User: A phenylalanine sits among charged residues on a helix of my target, a DUF1476 domain-containing protein from Pseudomonadota.

Target: MTTFDEREQAFENKFKHDEELQFRIFARRAKLIGLWAAGHLGLDGEDAAGYARQIVDVDFAEPGHRDILRRIHEDFQAKGVDISEHRIEKEMEILLEEARRQIYES

Starting nanobody: QVQLQESGGGLVQAGGSLRLSCAVSGSGVVIFSLDWYRQAPGKQRELVASLIGNILAKYADSVKGRFTITRDNAKNTVYLQMNSLKPEDTAVYYCHASAFTIDDLNRKEHYWGQGTQVTVSS

Modelled complex:
């Protein structure tokens, strides 16, 4: 029988190295989806990089990735980009594997 | 470019409570953890509490159940609530951040505050 506190404790006992790698992977994914979204918004160069940095900041305001899905979808709707949240989420799944590869190869 | 500024230290009687604050400012990084360390005279600095990914709180065994780390994201401030204080908790308490630069996400940076003195009298 596992309580919420016991699950939290088991997670805390899992080494911070694994948590740091996962953090970097998720941050990299947020950067990648930000660049992908910037392209659909018609941004390039430093404007695209700046947008991606904003998406990374949003990703770490709350647990999970729902905040960046919502933010990108809102930006798409404001610019008339017809891409659903579902499509954004599918792209994030694809980019998770790319983010893993980039973090492990660095 | 992160600055950390502690406040809330002072003199308190054993059994009392104190809340430390650490104001976080700056930009260009993604913060991985916000932590409290302490250093008593003649001893090595030791980790007291960590808030990892703004979700997972970890504590040294010596403070579990007495200390709580939290963060107010709107104020960009991390807190250490210290209850049931003991004379052995007397130390300079330091705020610390581990962060990655946003542009690289590979290079880990460490940032320290100047420290705040906590003195627990018997």
């Amino acid at each position: 029988m596992t309580t919420f506190d016991e699950r939290e404790q088991a997670f805390e006992n899992k080494f911070k190295h694994d948590e740091e790698l996962q953090f970097r992977i998720f941050a990299r994914r947020a950067k990648l989806i930000g660049l992908w979204a910037a392209g659909h918004l018609g941004l390039d160069g430093e404007d695209a990089a700046g947008y991606a940095r904003q998406i990374v900041d949003v990703d770490f305001a709350e647990p999970g990735h729902r905040d960046i899905l919502r933010r990108i979808h809102e930006d798409f709707q404001a610019k008339g980009v017809d891409i659903s949240e579902h499509r954004i989420e599918k792209e994030m799944e694809i980019l998770l594997e790319e983010a893993r590869r980039q973090i492990y190869e660095s | 470019q992160v600055q950390l500024q502690e406040s809330g230290g002072g003199l308190v009687q054993a059994g009392g409570s104190l809340r430390l604050s650490c104001a976080v400012s700056g930009s260009g990084v993604v913060i991985f953890s916000l932590d409290w360390y302490r250093q008593a005279p003649g001893k090595q600095r030791e980790l007291v509490a960590s808030l990892i990914g703004n979700i997972l709180a970890k504590y040294a065994d010596s403070v579990k159940g007495r200390f709580t780390i939290t963060r107010d994201n709107a104020k960009n401030t991390v807190y250490l609530q210290m209850n049931s204080l003991k004379p052995e908790d007397t130390a300079v308490y330091y705020c610390h951040a581990s962060a990655f630069t946003i542009d690289d996400l590979n290079r880990k940076e460490h940032y320290w505050g100047q420290g705040t003195q906590v003195t627990v009298s018997s």

Reply: Every structure and binding outcome here is computed, and none is measured. Numbering is sequential along each chain, without an antibody scheme. Swapped residues are the binder's, and the residues they touch are the target's.

User: Phe32 in CDR1 touches Glu19, Glu20 and Phe23. In CDR3, Asp103 salt-bridges Arg53, and Leu105 meets Ala27 and Arg28. True or false: leucine in place of Phe32, methionine in place of Asp103 and phenylalanine in place of Leu105 favor binding.

Reply: False; predicted binding is far weaker. No reliable pose emerges to explain why.

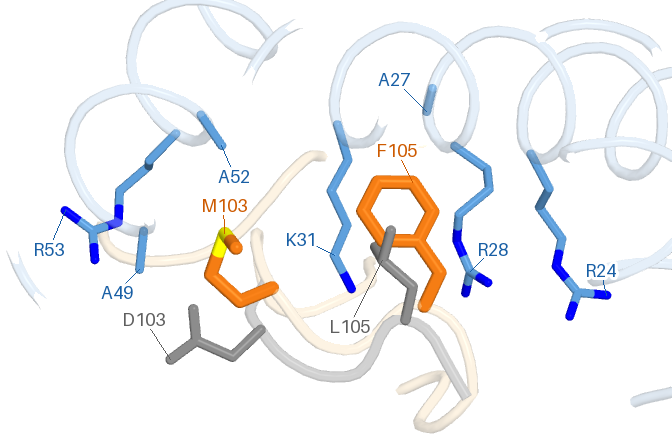
Phe105 and Met103 appear near target Ala27, Arg28 and Arg53, with old side chains gray, new ones orange and target residues blue. Throughout, dashed lines are the polar contacts of just the one model drawn; the discussion ignores those that don't recur across predictions.

User: Ser33 has no steady contact, Ile55 in CDR2 touches Pro63, and Phe100 in CDR3 lies against Glu20, Phe23 and Arg24. Is binding weaker or stronger with threonine in place of Ser33, arginine in place of Ile55 and tyrosine in place of Phe100?

Reply: Stronger, by prediction, making this the parent sequence. The pose shifts: Thr33 grazes Lys16, Arg55 salt-bridges Glu19, and Tyr100 adds a hydrogen bond to Glu20. Pairing with these acids probably helps.

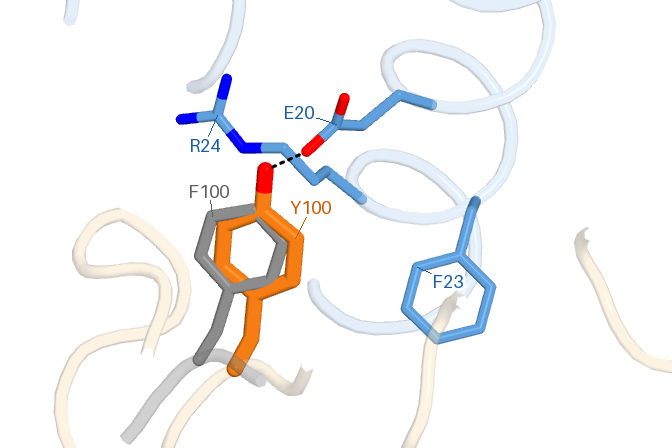
Tyrosine replaces Phe100 beside target Glu20, Phe23 and Arg24.

User: Would ordering leucine in place of that Tyr100 give me a better binder?

Reply: No, a worse one is predicted. Leu100 keeps Phe23 and Arg24 but loses Glu20, suggesting that a ring spans this patch better.

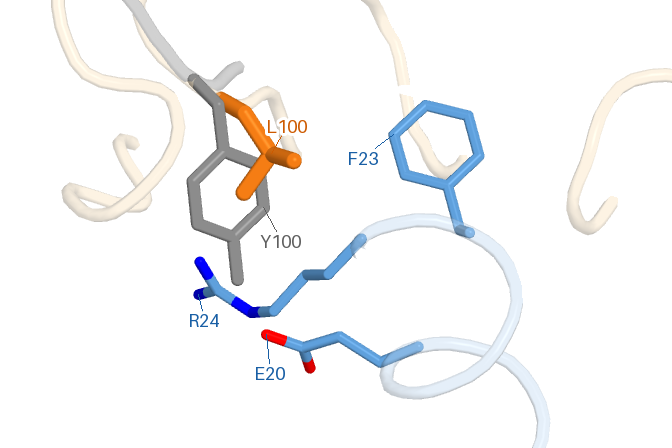
Leucine replaces Tyr100 beside target Glu20, Phe23 and Arg24.

User: Ile31 grazes Phe23, Gly53 has no steady partner, and Leu56 touches Phe15. Does binding survive phenylalanine in place of Ile31, serine in place of Gly53 and isoleucine in place of Leu56?

Reply: Yes, and predicted binding improves, so this becomes the parent sequence. Phe31 and Ser53 only brush the target. Ile56 meets both Phe15 and Glu19, perhaps fitting better, though no swap is isolated.

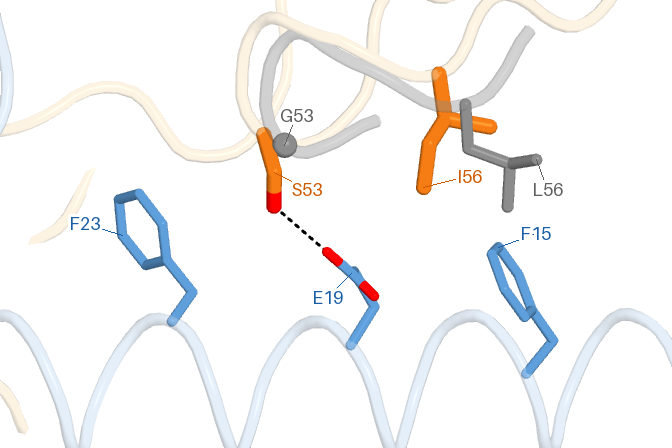
The new Ile56 and Ser53 appear with target Phe15, Glu19 and Phe23.

User: Phe31 brushes Phe23, Ile52 brushes Glu19, and Tyr100 hydrogen-bonds Glu20. Are isoleucine in place of Phe31, serine in place of Ile52 and phenylalanine in place of Tyr100 harmful?

Reply: Yes, harm is predicted. Ser52 hydrogen-bonds Glu19, but the tyrosine's bond goes, as do binder Arg55's salt bridge and Ile56's contact with target Phe15. A disturbed CDR2 may be responsible.

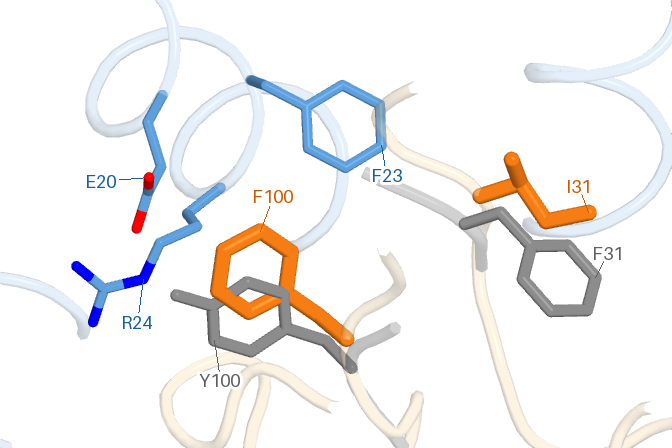
The restored Phe100 and Ile31 appear with target Glu20, Phe23 and Arg24.

User: Phe32, Tyr100 and Lys108 all touch Glu20, the lysine through a salt bridge. True or false: tryptophan in place of Phe32, glutamine in place of Tyr100 and leucine in place of Lys108 favor binding.

Reply: False; modelled binding falls sharply. Without a dependable pose, disruption around target Glu20 is only a guess.

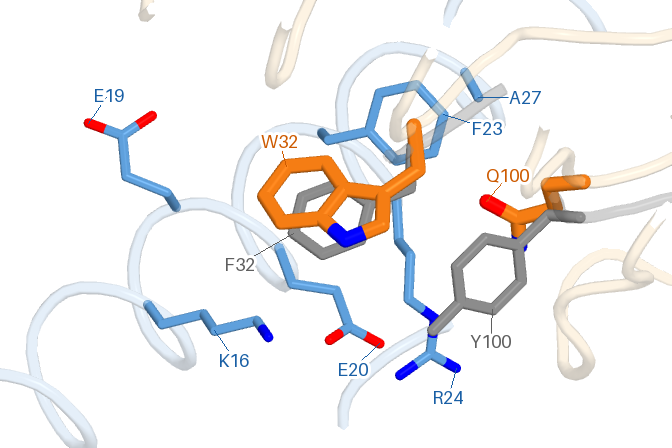
The swaps to Trp32 and Gln100 appear with target Glu19, Glu20 and Phe23.

User: Phe32 spans Lys16, Glu19, Glu20 and Phe23, Asp103 pairs with Arg53, and Asn106 hydrogen-bonds target Arg24 and Ser106. Weaker or stronger with tryptophan in place of Phe32, valine in place of Asp103 and proline in place of Asn106?

Reply: Far weaker, by prediction. Trp32 hydrogen-bonds Glu20 in a shifted pose, but Val103 cannot form the salt bridge and Pro106 loses contact. Those losses probably outweigh the gain.

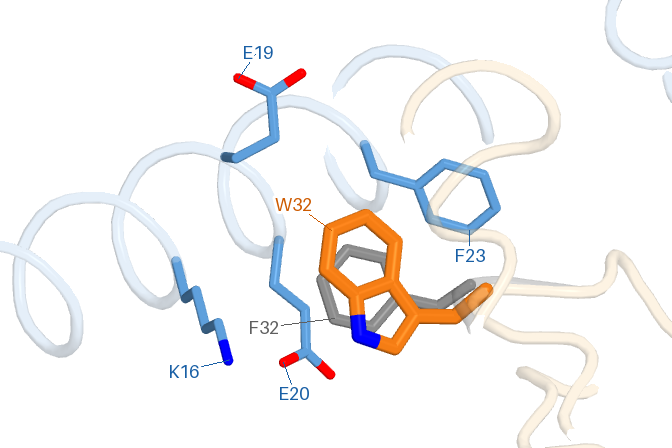
Tryptophan replaces Phe32 beside target Lys16, Glu19, Glu20 and Phe23.

User: Asp104 has a backbone hydrogen bond with Arg28. Would ordering asparagine in place of Asp104 give me a better binder?

Reply: No, an equivalent one is expected, and the parent sequence stays. Asn104 has no steady contact, so that bond seems dispensable.

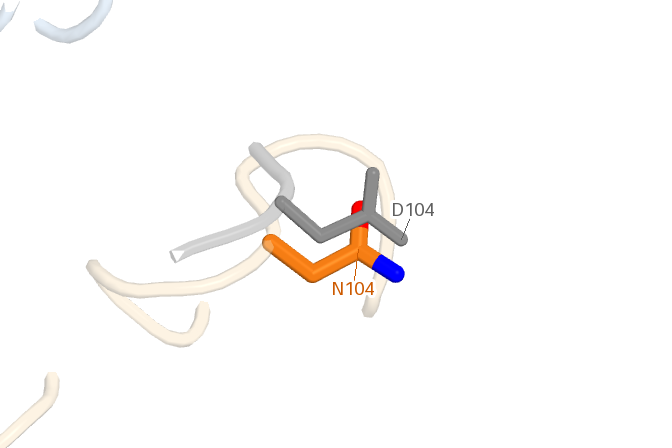
Asparagine replaces Asp104, with no target residue close enough to draw.

User: Tyr100 hydrogen-bonds Glu20. Does binding survive phenylalanine in place of Tyr100 alone?

Reply: Yes, predicted binding is intact, though the parent sequence keeps tyrosine. Phe100 retains the packing without the bond, suggesting the ring matters more than the hydroxyl.

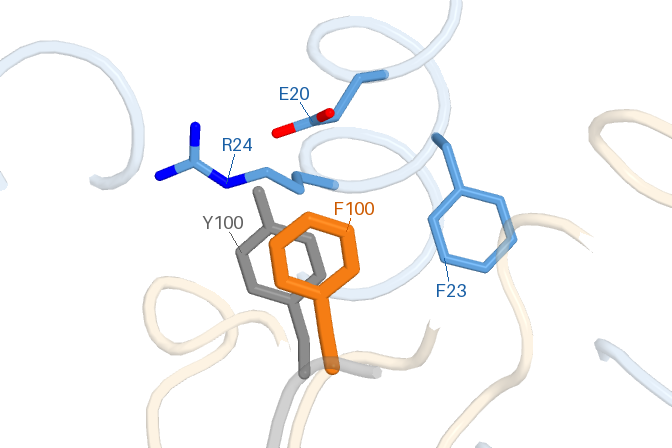
Phenylalanine replaces Tyr100 beside target Glu20, Phe23 and Arg24.

User: Ile52 brushes Glu19, and Arg55 salt-bridges it. Are serine in place of Ile52 and glycine in place of Arg55 harmful alongside phenylalanine in place of Tyr100?

Reply: Yes, computed binding weakens. Ser52 still brushes Glu19, but Gly55 loses the bridge and binder Ile56 loses its packing. Since Phe100 alone is neutral, the CDR2 swaps are the likelier cause.

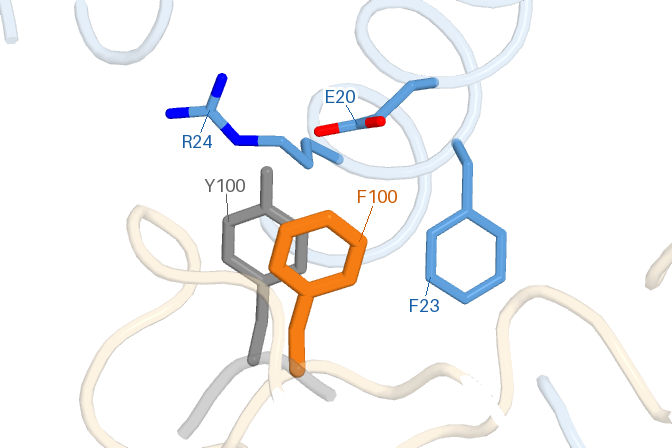
The swap to Phe100 appears with target Glu20, Phe23 and Arg24.

User: Ile56 touches Phe15 and Glu19, Asp103 pairs with Arg53, and Leu105 rests against Ala27, Arg28 and Lys31. True or false: valine in place of Ile56, glycine in place of Asp103 and tyrosine in place of Leu105 favor binding.

Reply: False; this design is predicted to bind far worse. Val56 loses Glu19, Gly103 loses Arg53, and Tyr105 loses Lys31. Flexible glycine and a bulkier ring may loosen CDR3.

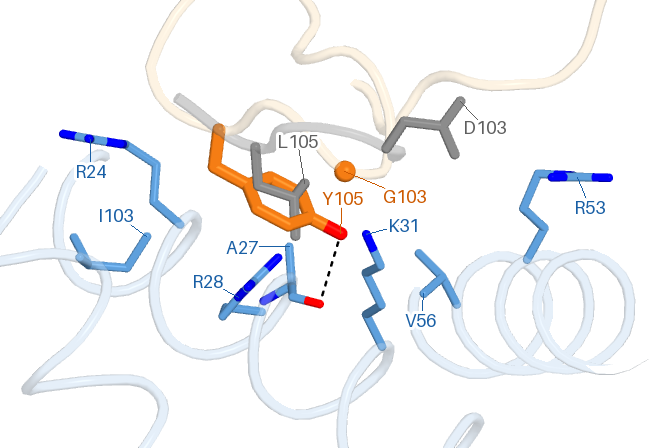
The new Tyr105 and Gly103 appear with target Ala27, Arg28, Lys31 and Arg53.

User: Arg55 and Ile56 both contact Glu19, while Ile102 lies against Arg53 and Val56. Weaker or stronger with serine in place of Arg55, asparagine in place of Ile56 and threonine in place of Ile102?

Reply: Weaker, as modelled. Ser55 loses the salt bridge, Asn56 merely grazes Glu19, and Thr102 keeps only Arg53. These small polar residues probably bury less surface.

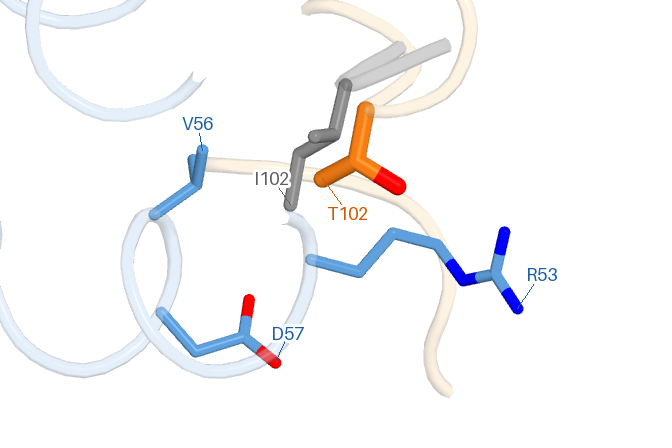
Threonine replaces Ile102 beside target Arg53, Val56 and Asp57.

User: Phe31 brushes Phe23, while Ile102 and Leu105 both contact Lys31. Would ordering isoleucine in place of Phe31, lysine in place of Ile102 and tryptophan in place of Leu105 give me a better binder?

Reply: No, a far worse one is predicted. Lys102 salt-bridges Asp57 but loses Val56 and Lys31, and Trp105 loses Arg28 and Lys31. The new charge pair apparently cannot offset a poorer fit.

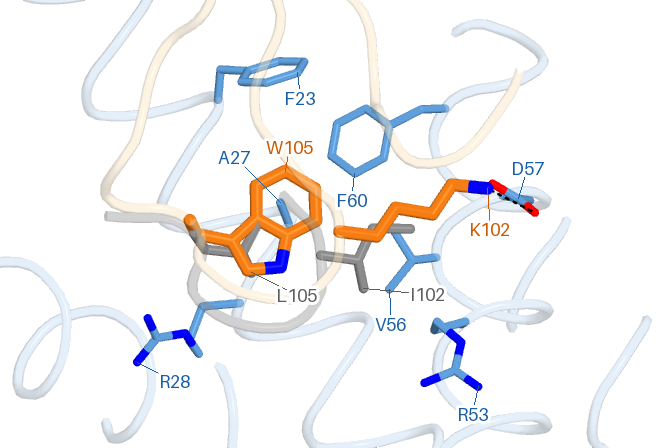
The new Trp105 and Lys102 appear with target Ala27, Arg53 and Asp57.

User: Thr101 in CDR3 has no steady contact. Does binding survive leucine in place of Thr101?

Reply: Yes, and predicted binding improves, making this the parent sequence. Leu101 has no steady contact either, and binder Leu105 loses a backbone hydrogen bond with target Arg24, so the contacts don't explain the gain.

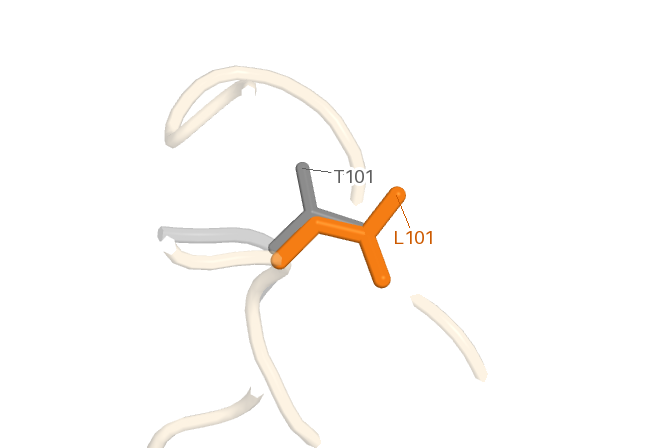
Leucine replaces Thr101, with no target residue close enough to draw.

User: Ile102 and Asp103 contact Lys31 and Arg53, and Lys108 pairs with Glu20. Are tyrosine in place of Ile102, glutamate in place of Asp103 and arginine in place of Lys108 harmful?

Reply: Yes, harm is expected. Tyr102 adds a hydrogen bond to Asp57 and Arg108 keeps its bridge, but Glu103 loses Arg53 and only grazes Lys31. Glutamate may be too long here.

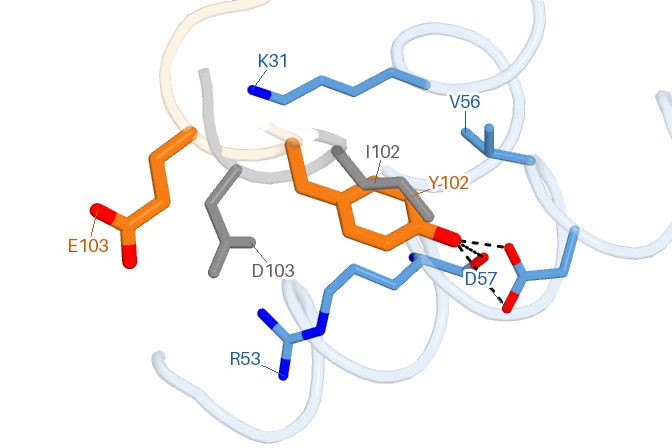
The new Tyr102 and Glu103 appear with target Lys31, Arg53 and Asp57.

User: Phe32 and Arg55 share Glu19, and Leu105 covers Ala27, Arg28 and Lys31. True or false: serine in place of Phe32, methionine in place of Arg55 and arginine in place of Leu105 favor binding.

Reply: False; predicted binding drops steeply, with no trustworthy pose. Removing a ring and a salt bridge while putting arginine on a basic patch could all contribute.

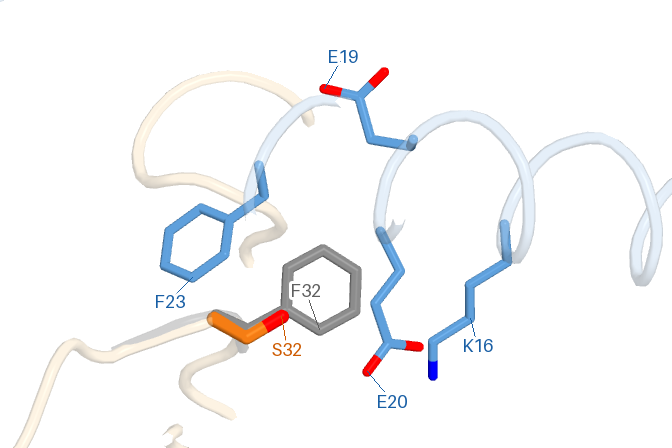
Serine replaces Phe32 near target Glu19, Glu20 and Phe23, overlaid on the parent's pose.

User: Phe32 reaches from Lys16 to Phe23, Asp103 pairs with Arg53, and Asp104 now grazes Lys31. Weaker or stronger with tyrosine in place of Phe32, proline in place of Asp103 and serine in place of Asp104?

Reply: Far weaker, as modelled. Ser104 gains a backbone hydrogen bond with Arg28, but Tyr32 loses Lys16 and Glu19, and Pro103 loses Arg53. Both loops probably grip less well.

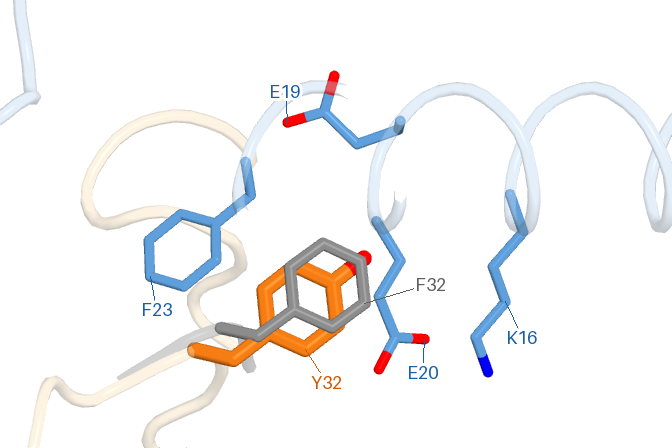
Tyrosine replaces Phe32 beside target Lys16, Glu19, Glu20 and Phe23.

User: Ser53 now hydrogen-bonds Glu19, Tyr100 hydrogen-bonds Glu20, and Asp104 grazes Lys31. Would ordering arginine in place of Ser53, phenylalanine in place of Tyr100 and glutamate in place of Asp104 give me a better binder?

Reply: No, a far worse one is predicted. The new arginine salt-bridges Glu19 and packs broadly, yet binder Ile102 and Leu105 lose target Lys31. Its bulk may unseat CDR3.

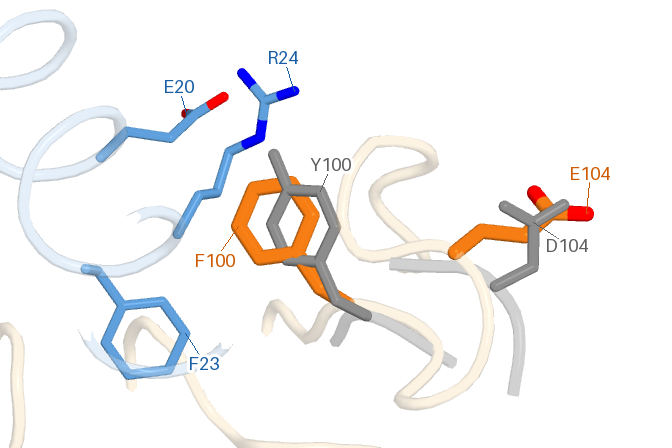
The new Phe100 and Glu104 appear with target Glu20, Phe23 and Arg24.

User: Which design is best overall?

Reply: The one carrying Phe31, Thr33, Ser53, Arg55, Ile56, Tyr100 and Leu101, predicted to bind far better than the start: QVQLQESGGGLVQAGGSLRLSCAVSGSGVVFFTLDWYRQAPGKQRELVASLISNRIAKYADSVKGRFTITRDNAKNTVYLQMNSLKPEDTAVYYCHASAYLIDDLNRKEHYWGQGTQVTVSS

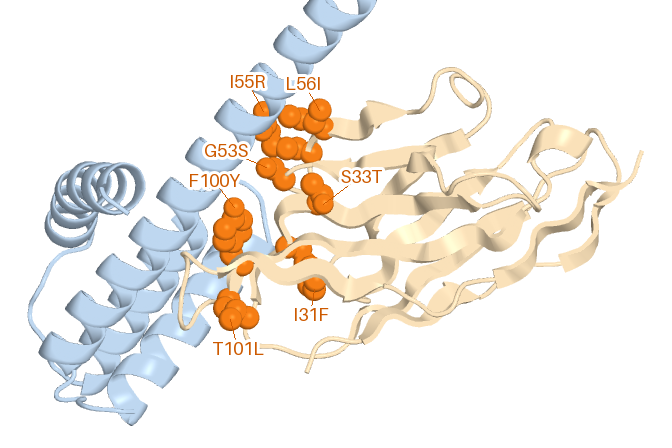
The final complex shows the target pale blue, the binder pale orange and changed side chains as orange spheres.

User: What does this target want?

Reply: The predictions favor aromatic rings at binder positions 32 and 100 against target Glu20 and Phe23: phenylalanine at 32, and tyrosine or phenylalanine at 100. They favor complementary charges, with binder Arg55, Lys58 and Lys108 meeting target Glu19, Glu12 and Glu20, and binder Asp103 meeting target Arg53. Aliphatic side chains at binder positions 30, 56, 102 and 105 supply packing, while its small polar Ser53 and Asn106 supply hydrogen bonds.

They argue against losing the ring at 100 or the charge at 55, and against replacing binder Phe32, Ile102, Asp103 or Leu105. Of these warnings, only the one about position 100 rests on an isolated swap.